Client: An exposed methionine sits beside a run of acidic residues at my site on a putative acyl carrier protein from Actinomycetes.

The target is: MDDQIRNILAAYAKMPTDVFALSEDEDLYERGLTSHASVNVMLAIEDEFSIEFPDELLKKATFATISRLVAVVSDLTGKAIA

My starting antibody Fv is: VH: QVQLQESGPGLVKPSETLSLTCTVSGFSVTFARFHWVRQAPGKGLEWLGVIFASRYTNYNTPFTSRLTISVDTSKNQFSLKLSSVTAADTAVYYCARVGGGGNTHWGQGTLVTVSS VL: EIVLTQSPDFQSVTPKEKVTITCRASQSVGNRLHWYQQKPDQSPKLLIKHISQSVSGIPSRFSGSGSGTDFTLTINSLEAEDAATYYCQQSLNGRWTFGQGTKLEIK

Backbone model:
């Protein structure tokens, strides 16, 4: 899942930084993720994993690191399987 | 329990701005992804646009020059403004929300008539 | 721009019969295809999400199927209360499109 999230960031985040060189705990906003781009990343994740983020997770903190995104998406896809 | 309620003037004169508010209860608009949809009498559903918690908006192409969707977090409301209206803008206007898992919640709708 | 075309536009149906409504997308929408029911003077009501996923409170006689660009809503044993207009809706990239609607009436 980490690789899928990094592929989405590379395609949609429009960051000046090589996403595959980032550690999973680096702050994506400090590395150039904008609020506009984060919506496009969120939409791409929803389409790729066939999920919808609940409204309480549509906040800056959810998209701040790769590790946080992986954790949230894993939880949501695990609920969809059940 | 989330509830959405549309409100605003039921009659708007041609060339003026149609202004509607969706009041949300049971949920904070600061976490929001909200849509506006309309339906002309006897016609199908037409998507107008969406606003996200970041205040990023996305509008249906025919409306990009006339439509503004905004949010007021202090009043727990989001709103629609449609400028330069004509009789073709007469419709029932719905606000709607997408929750986790893809379930949707809709207001009851409000009719807006554009007439002299 | 994604266009959804439903068929038929109108259908008159006998109770307890099976009803199918089709929706064709102008391009692939993945699983981001949903079905709504709307009765006169009411808001749209979600019936089926993500092609075939059930929605709480919706009778099991409603089911969805399809893939790619071709999708079907099925009502396995029509009841009188199912007289309504039905819409398919896609949500790819957070943008919505509705089909033109299919009106079902009871004979």
């Amino acid at each position: 899942m980490d690789d899928q999230i990094r592929n989405i960031l590379a395609a949609y985040a429009k960051m000046p930084t090589d996403v595959f060189a980032l550690s999973e705990d680096e702050d994506l906003y400090e590395r150039g993720l904008t609020s506009h781009a984060s919506v496009n990343v969120m939409l791409a994740i929803e389409d790729e994993f066939s999920i919808e983020f609940p409204d309480e997770l549509l906040k800056k903190a959810t998209f701040a690191t790769i590790s946080r995104l992986v954790a949230v998406v894993s939880d949501l896809t695990g609920k969809a399987i059940a | 329990q989330v509830q959405l309620q549309e409100s605003g003037p039921g009659l708007v004169k041609p060339s003026e701005t149609l202004s509607l508010t969706c009041t949300v209860s049971g949920f904070s608009v600061t976490f929001a992804r909200f849509h506006w949809v309309r339906q002309a009498p006897g016609k199908g559903l037409e998507w107008l646009g969406v606003i996200f918690a970041s205040r990023y908006t996305n509008y249906n192409t025919p409306f990009t020059s006339r439509l503004t969707i905004s949010v007021d977090t202090s009043k727990n409301q989001f709103s629609l403004k449609l400028s330069s209206v004509t009789a073709a803008d007469t419709a029932v206007y719905y606000c709607a929300r997408v929750g986790g898992g893809g379930n949707t919640h809709w207001g009851q709708g409000t009719l807006v008539t554009v007439s002299s | 721009e994604i266009v959804l075309t439903q068929s038929p536009d109108f259908q008159s149906v006998t109770p307890k019969e099976k009803v199918t409504i089709t929706c064709r997308a102008s391009q692939s929408v993945g699983n981001r295809l949903h079905w709504y029911q709307q009765k006169p003077d009411q808001s749209p009501k979600l019936l089926i999400k993500h092609i075939s996923q059930s929605v709480s409170g919706i009778p099991s006689r409603f089911s969805g199927s399809g893939s790619g660009t071709d999708f079907t809503l099925t009502i396995n044993s029509l009841e009188a209360e199912d007289a309504a207009t039905y819409y398919c809706q896609q949500s790819l990239n957070g943008r919505w499109t509705f089909g033109q609607g299919t009106k079902l009436e009871i004979k």

Consultant: All structures and binding outcomes here come from computation, not measurement. Numbering is sequential along each chain. Antibody residues are marked heavy or light, and the rest belong to the target.

Client: What does light Arg32Ser do in CDR-L1?

Consultant: It is predicted to be harmless, with no gain, so arginine stays. Arginine forms salt bridges with target Asp47 and Glu52, hydrogen-bonds to the Ile51 backbone and rests against Glu46. Serine hydrogen-bonds to Asp47, while light His50 gains contact with target Ser50. Those salt bridges appear dispensable.

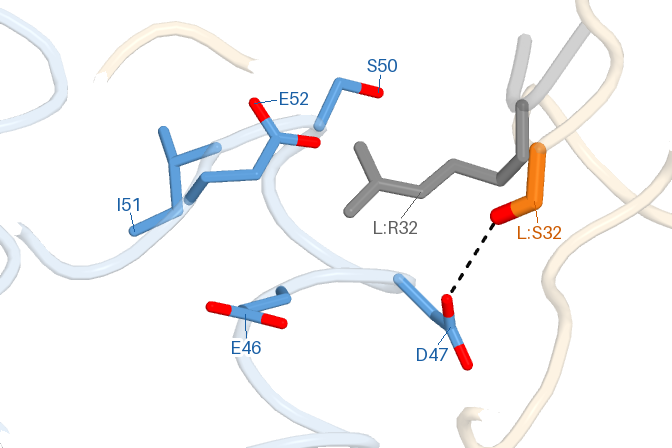
Light Arg32Ser, with the old side chain gray, the new one orange, and target Asp47, Ile51 and Glu52 blue. Only one of the repeated predictions is pictured each time, with dashes for its possible hydrogen bonds; only those that persist from model to model count as bonds in the text.

Client: And light Arg32Met?

Consultant: That mutant is a far poorer predicted binder. It has no reliably modelled pose, so contacts cannot explain the result, though a long, greasy side chain may suit these acidic surroundings badly.

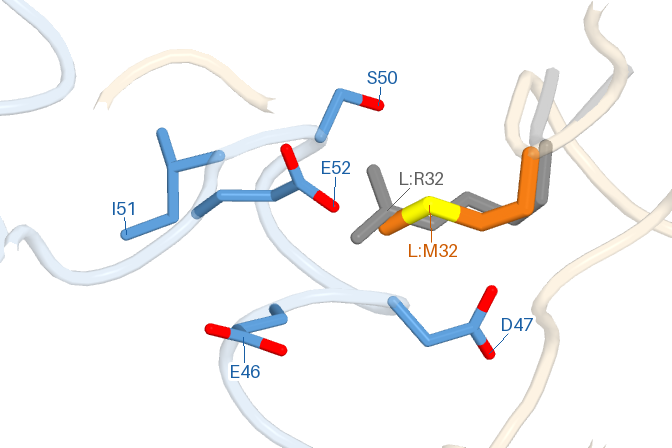
Light Arg32Met with target Glu46, Asp47 and Glu52.

Client: What about heavy Phe31Asn in CDR-H1?

Consultant: The calculation favors it, and it enters the working design. Phenylalanine only grazes target Leu58, whereas asparagine lies against Asp55, plausibly a better match for a polar group. Heavy Gly101 also gains a backbone-to-backbone hydrogen bond with target Glu52.

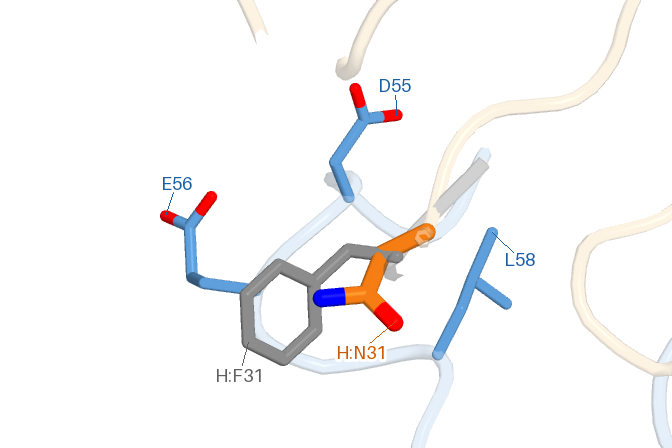
Heavy Phe31Asn with target Asp55, Glu56 and Leu58.

Client: How does heavy Gly102Ile fare in CDR-H3?

Consultant: It is predicted to diminish binding. Glycine's backbone hydrogen-bonds to target Glu52. Isoleucine finds no lasting contact, and the neighboring bond from heavy Gly101 disappears too. A branched side chain may prevent a loop shape that glycine allows.

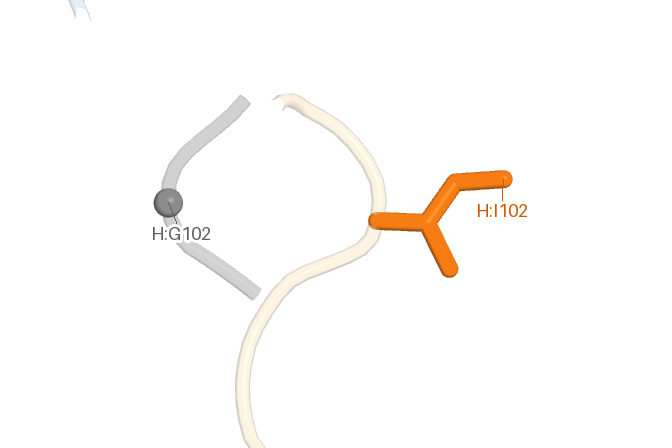
Heavy Gly102Ile, with the old binder overlaid on the new pose.

Client: And heavy Arg33Leu in CDR-H1?

Consultant: This is computed to be strongly unfavorable. Arginine forms a salt bridge with target Glu46, which leucine cannot do. Losing that pairing is a likely cause, but the mutant's pose is too uncertain to interpret.

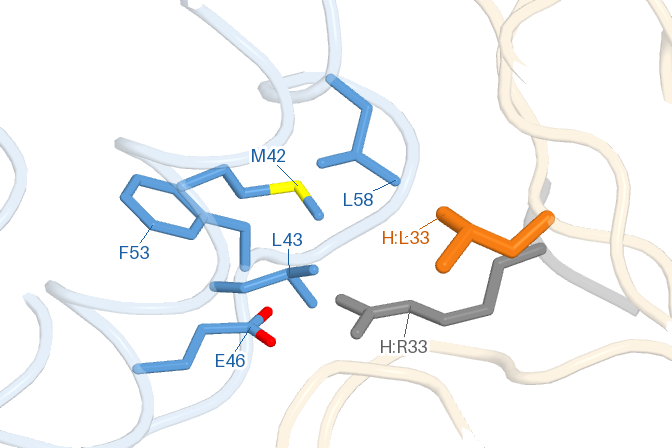
Heavy Arg33Leu with target Met42, Glu46 and Phe53.

Client: What happens with heavy Tyr56Asn in CDR-H2?

Consultant: It gives a poorer predicted binder than the working design. Tyrosine leans on target His36. Asparagine keeps that contact, adds a hydrogen bond to it and touches Val39, so the contacts do not account for the decline.

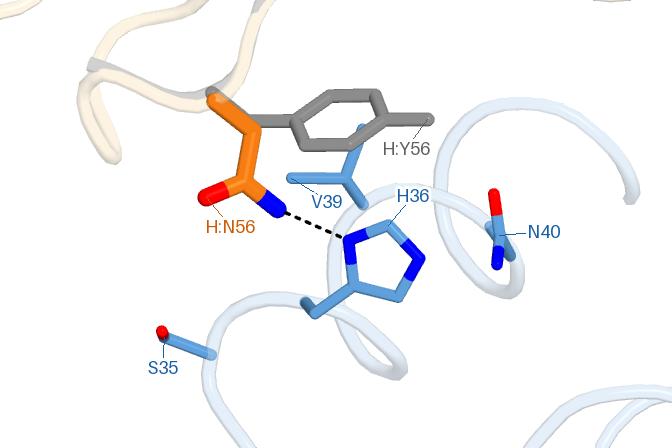
Heavy Tyr56Asn with target His36, Val39 and Asn40.

Client: What about light Asn93Met in CDR-L3?

Consultant: It is predicted to boost binding and is carried forward. The backbone hydrogen bond to target Asp47 survives, and methionine adds packing against Tyr12, Asn40, Leu43 and Ala44. Its flexible, nonpolar side chain probably covers this largely hydrophobic patch better than asparagine can.

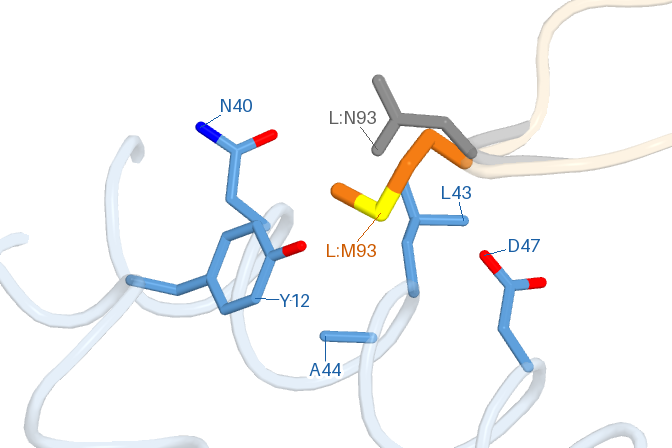
Light Asn93Met with target Tyr12, Leu43, Ala44 and Asp47.

Client: And heavy Arg97Ile in CDR-H3?

Consultant: The calculation disfavors it. The salt bridge to target Asp55 goes, and isoleucine makes no stable contact. Heavy Gly101 and Gly102 lose their bonds to target Glu52, as does light Asn31 to Ser50. New contacts, including a hydrogen bond from heavy Tyr56 to target Asn40, apparently cannot compensate.

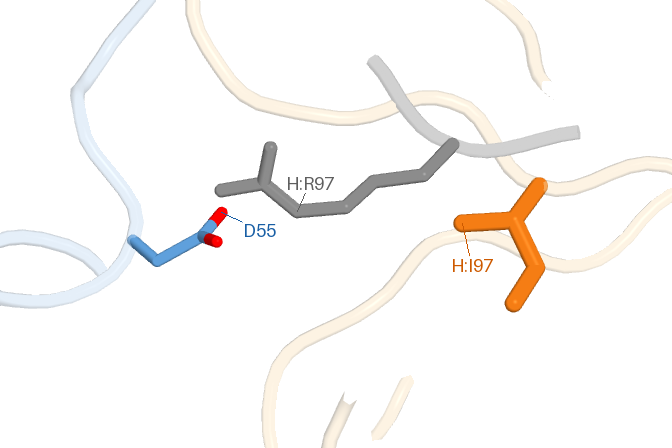
Heavy Arg97Ile with target Asp55.

Client: How does heavy Phe52Ile do in CDR-H2?

Consultant: This mutant is a better predicted binder and becomes the working design. Both side chains cover target Val39, Met42 and Leu43. Nearby, heavy Arg55 now touches target Ser35 and hydrogen-bonds to its backbone, heavy Asn31 shifts from Asp55 to Lys59, and heavy Arg33 loses contact with Met42. The smaller hydrophobic group may let the loop settle more snugly.

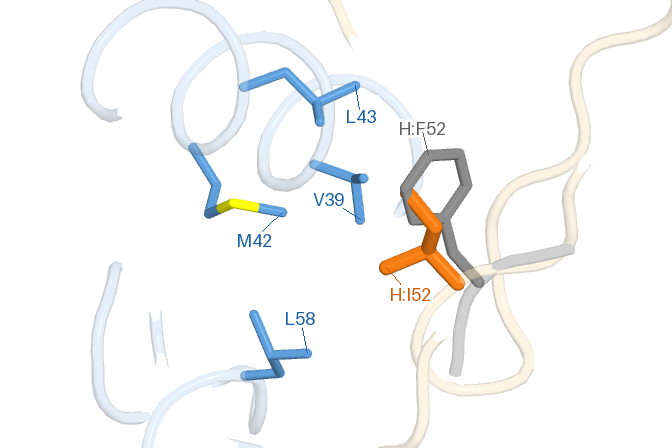
Heavy Phe52Ile with target Val39, Met42 and Leu43.

Client: Back in CDR-L1, what does light Arg32Gln do?

Consultant: Predicted binding is about the same, so arginine remains. Glutamine gives up the salt bridges but hydrogen-bonds to target Asp47 and the Glu46 backbone. A neutral polar group seems to serve equally well.

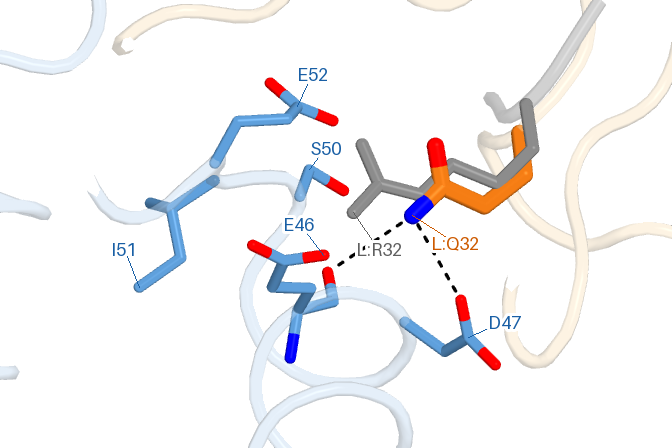
Light Arg32Gln with target Glu46, Asp47 and Glu52.

Client: And light Gly94Trp in CDR-L3?

Consultant: It is predicted to be very harmful. Glycine just brushes target Leu43, while tryptophan presses against Leu43, Glu46 and Glu52 and hydrogen-bonds to Glu46. However, heavy Ile52 loses target Met42 and Leu43, and heavy Asn31 loses Lys59. The bulky ring probably pries the heavy chain off its hydrophobic patch.

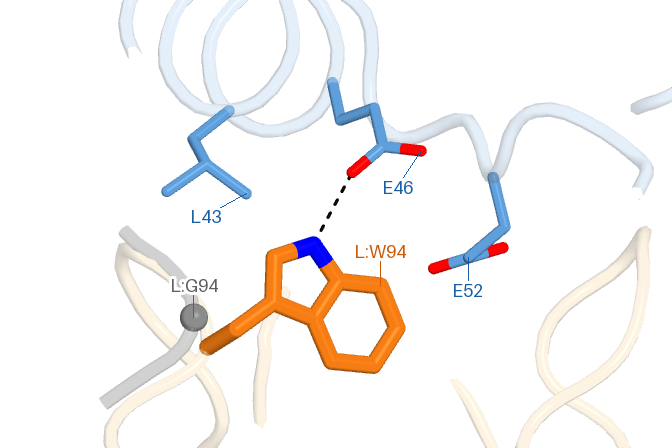
Light Gly94Trp with target Leu43, Glu46 and Glu52.

Client: What about removing a side chain, with light Arg32Gly?

Consultant: That is computed to be neutral and is not adopted. Arginine's contacts vanish, and glycine makes no consistent ones. Heavy Arg55 gains a hydrogen bond to target Ser35, and light His50 meets Ser50. Those may offset the loss, or arginine may simply contribute little overall.

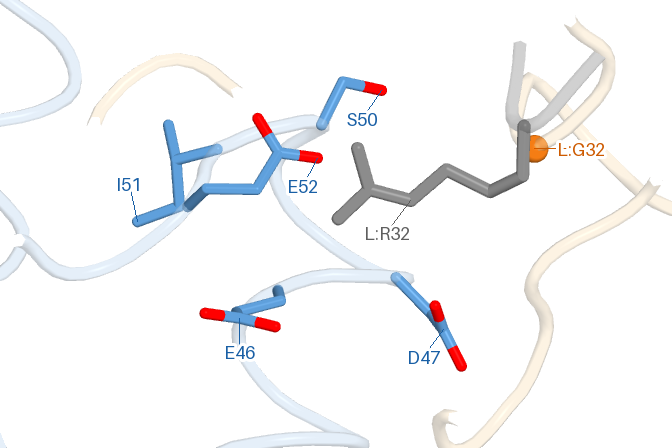
Light Arg32Gly with target Asp47, Ser50 and Glu52.

Client: How does light Ser91Thr fare in CDR-L3?

Consultant: The calculation has no real preference, so serine stays. Both residues scarcely reach target Asp47, and the extra methyl group finds no new partner.

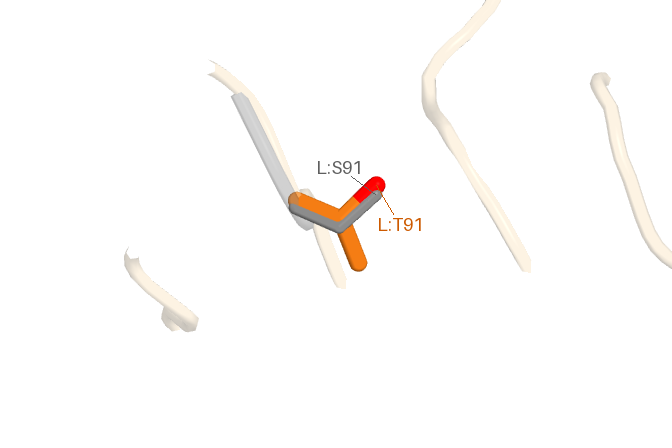
Close-up of light Ser91Thr.

Client: And light Ser91Val?

Consultant: It too is predicted to be harmless, leaving the working design as it is. Valine likewise only skims target Asp47, suggesting the hydroxyl is unnecessary. Other contacts reshuffle: light Arg32, for example, gains a salt bridge to target Glu46 and loses its bond to the Ile51 backbone.

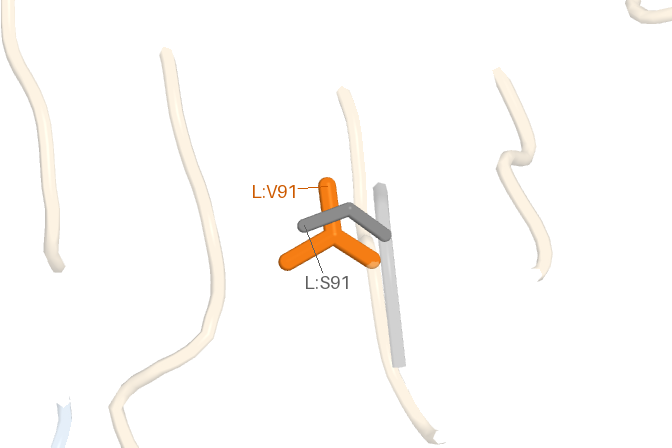
Close-up of light Ser91Val.

Client: What does light Arg32Phe do?

Consultant: It is computed to be unfavorable. Phenylalanine trades arginine's polar bonds for packing against target Asp47, Ser50 and Ile81. Meanwhile heavy Asn31 loses target Lys59, heavy Ile52 loses Met42, and heavy Tyr56 loses its hydrogen bond to Asn40. Since serine, glutamine and glycine are tolerated but methionine is not, nonpolar bulk is a likelier problem than lost charge.

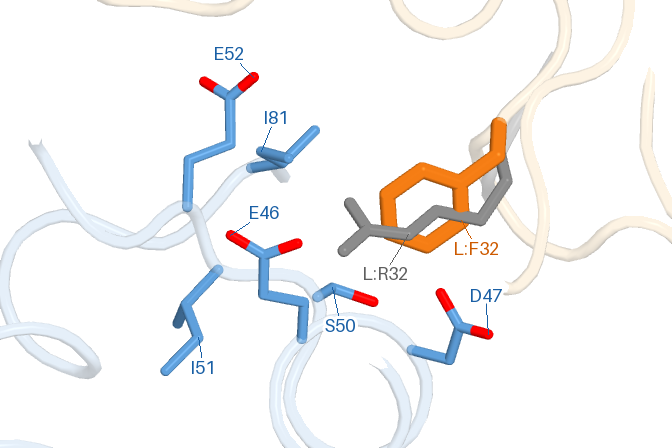
Light Arg32Phe with target Asp47, Ser50 and Ile81.

Client: Which design comes out best overall?

Consultant: The one combining heavy Phe31Asn, heavy Phe52Ile and light Asn93Met. It is a far better predicted binder than the start, with a confidently modelled interface.

Its sequence is: VH: QVQLQESGPGLVKPSETLSLTCTVSGFSVTNARFHWVRQAPGKGLEWLGVIIASRYTNYNTPFTSRLTISVDTSKNQFSLKLSSVTAADTAVYYCARVGGGGNTHWGQGTLVTVSS VL: EIVLTQSPDFQSVTPKEKVTITCRASQSVGNRLHWYQQKPDQSPKLLIKHISQSVSGIPSRFSGSGSGTDFTLTINSLEAEDAATYYCQQSLMGRWTFGQGTKLEIK

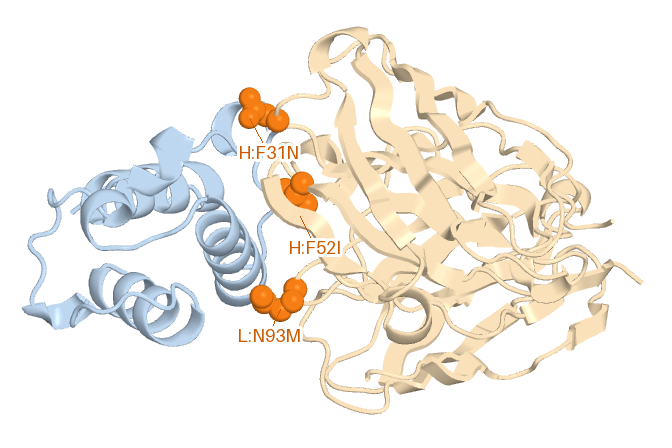
The whole complex, target pale blue and binder pale orange, with heavy Phe31Asn, heavy Phe52Ile and light Asn93Met as orange spheres.

Client: So what does this target want from a binder?

Consultant: The predictions favor well-fitted nonpolar side chains on its hydrophobic helical surface: heavy Ile52 against target Val39, Met42 and Leu43, and light Met93 against Tyr12, Leu43 and Ala44. Alongside, they prefer tyrosine to asparagine at heavy 56, but asparagine to phenylalanine at heavy 31.

For the acidic residues, they favor heavy Arg33 paired with target Glu46 and heavy Arg97 with Asp55. Salt bridges are not equally valuable, though, since light 32 can be neutral and polar, or even glycine, at little predicted cost. Light 91 also accepts small replacements.

The calculations argue against swapping either of those heavy-chain arginines for a hydrophobic residue, placing nonpolar bulk at light 32, or putting large side chains in place of heavy Gly102 and light Gly94.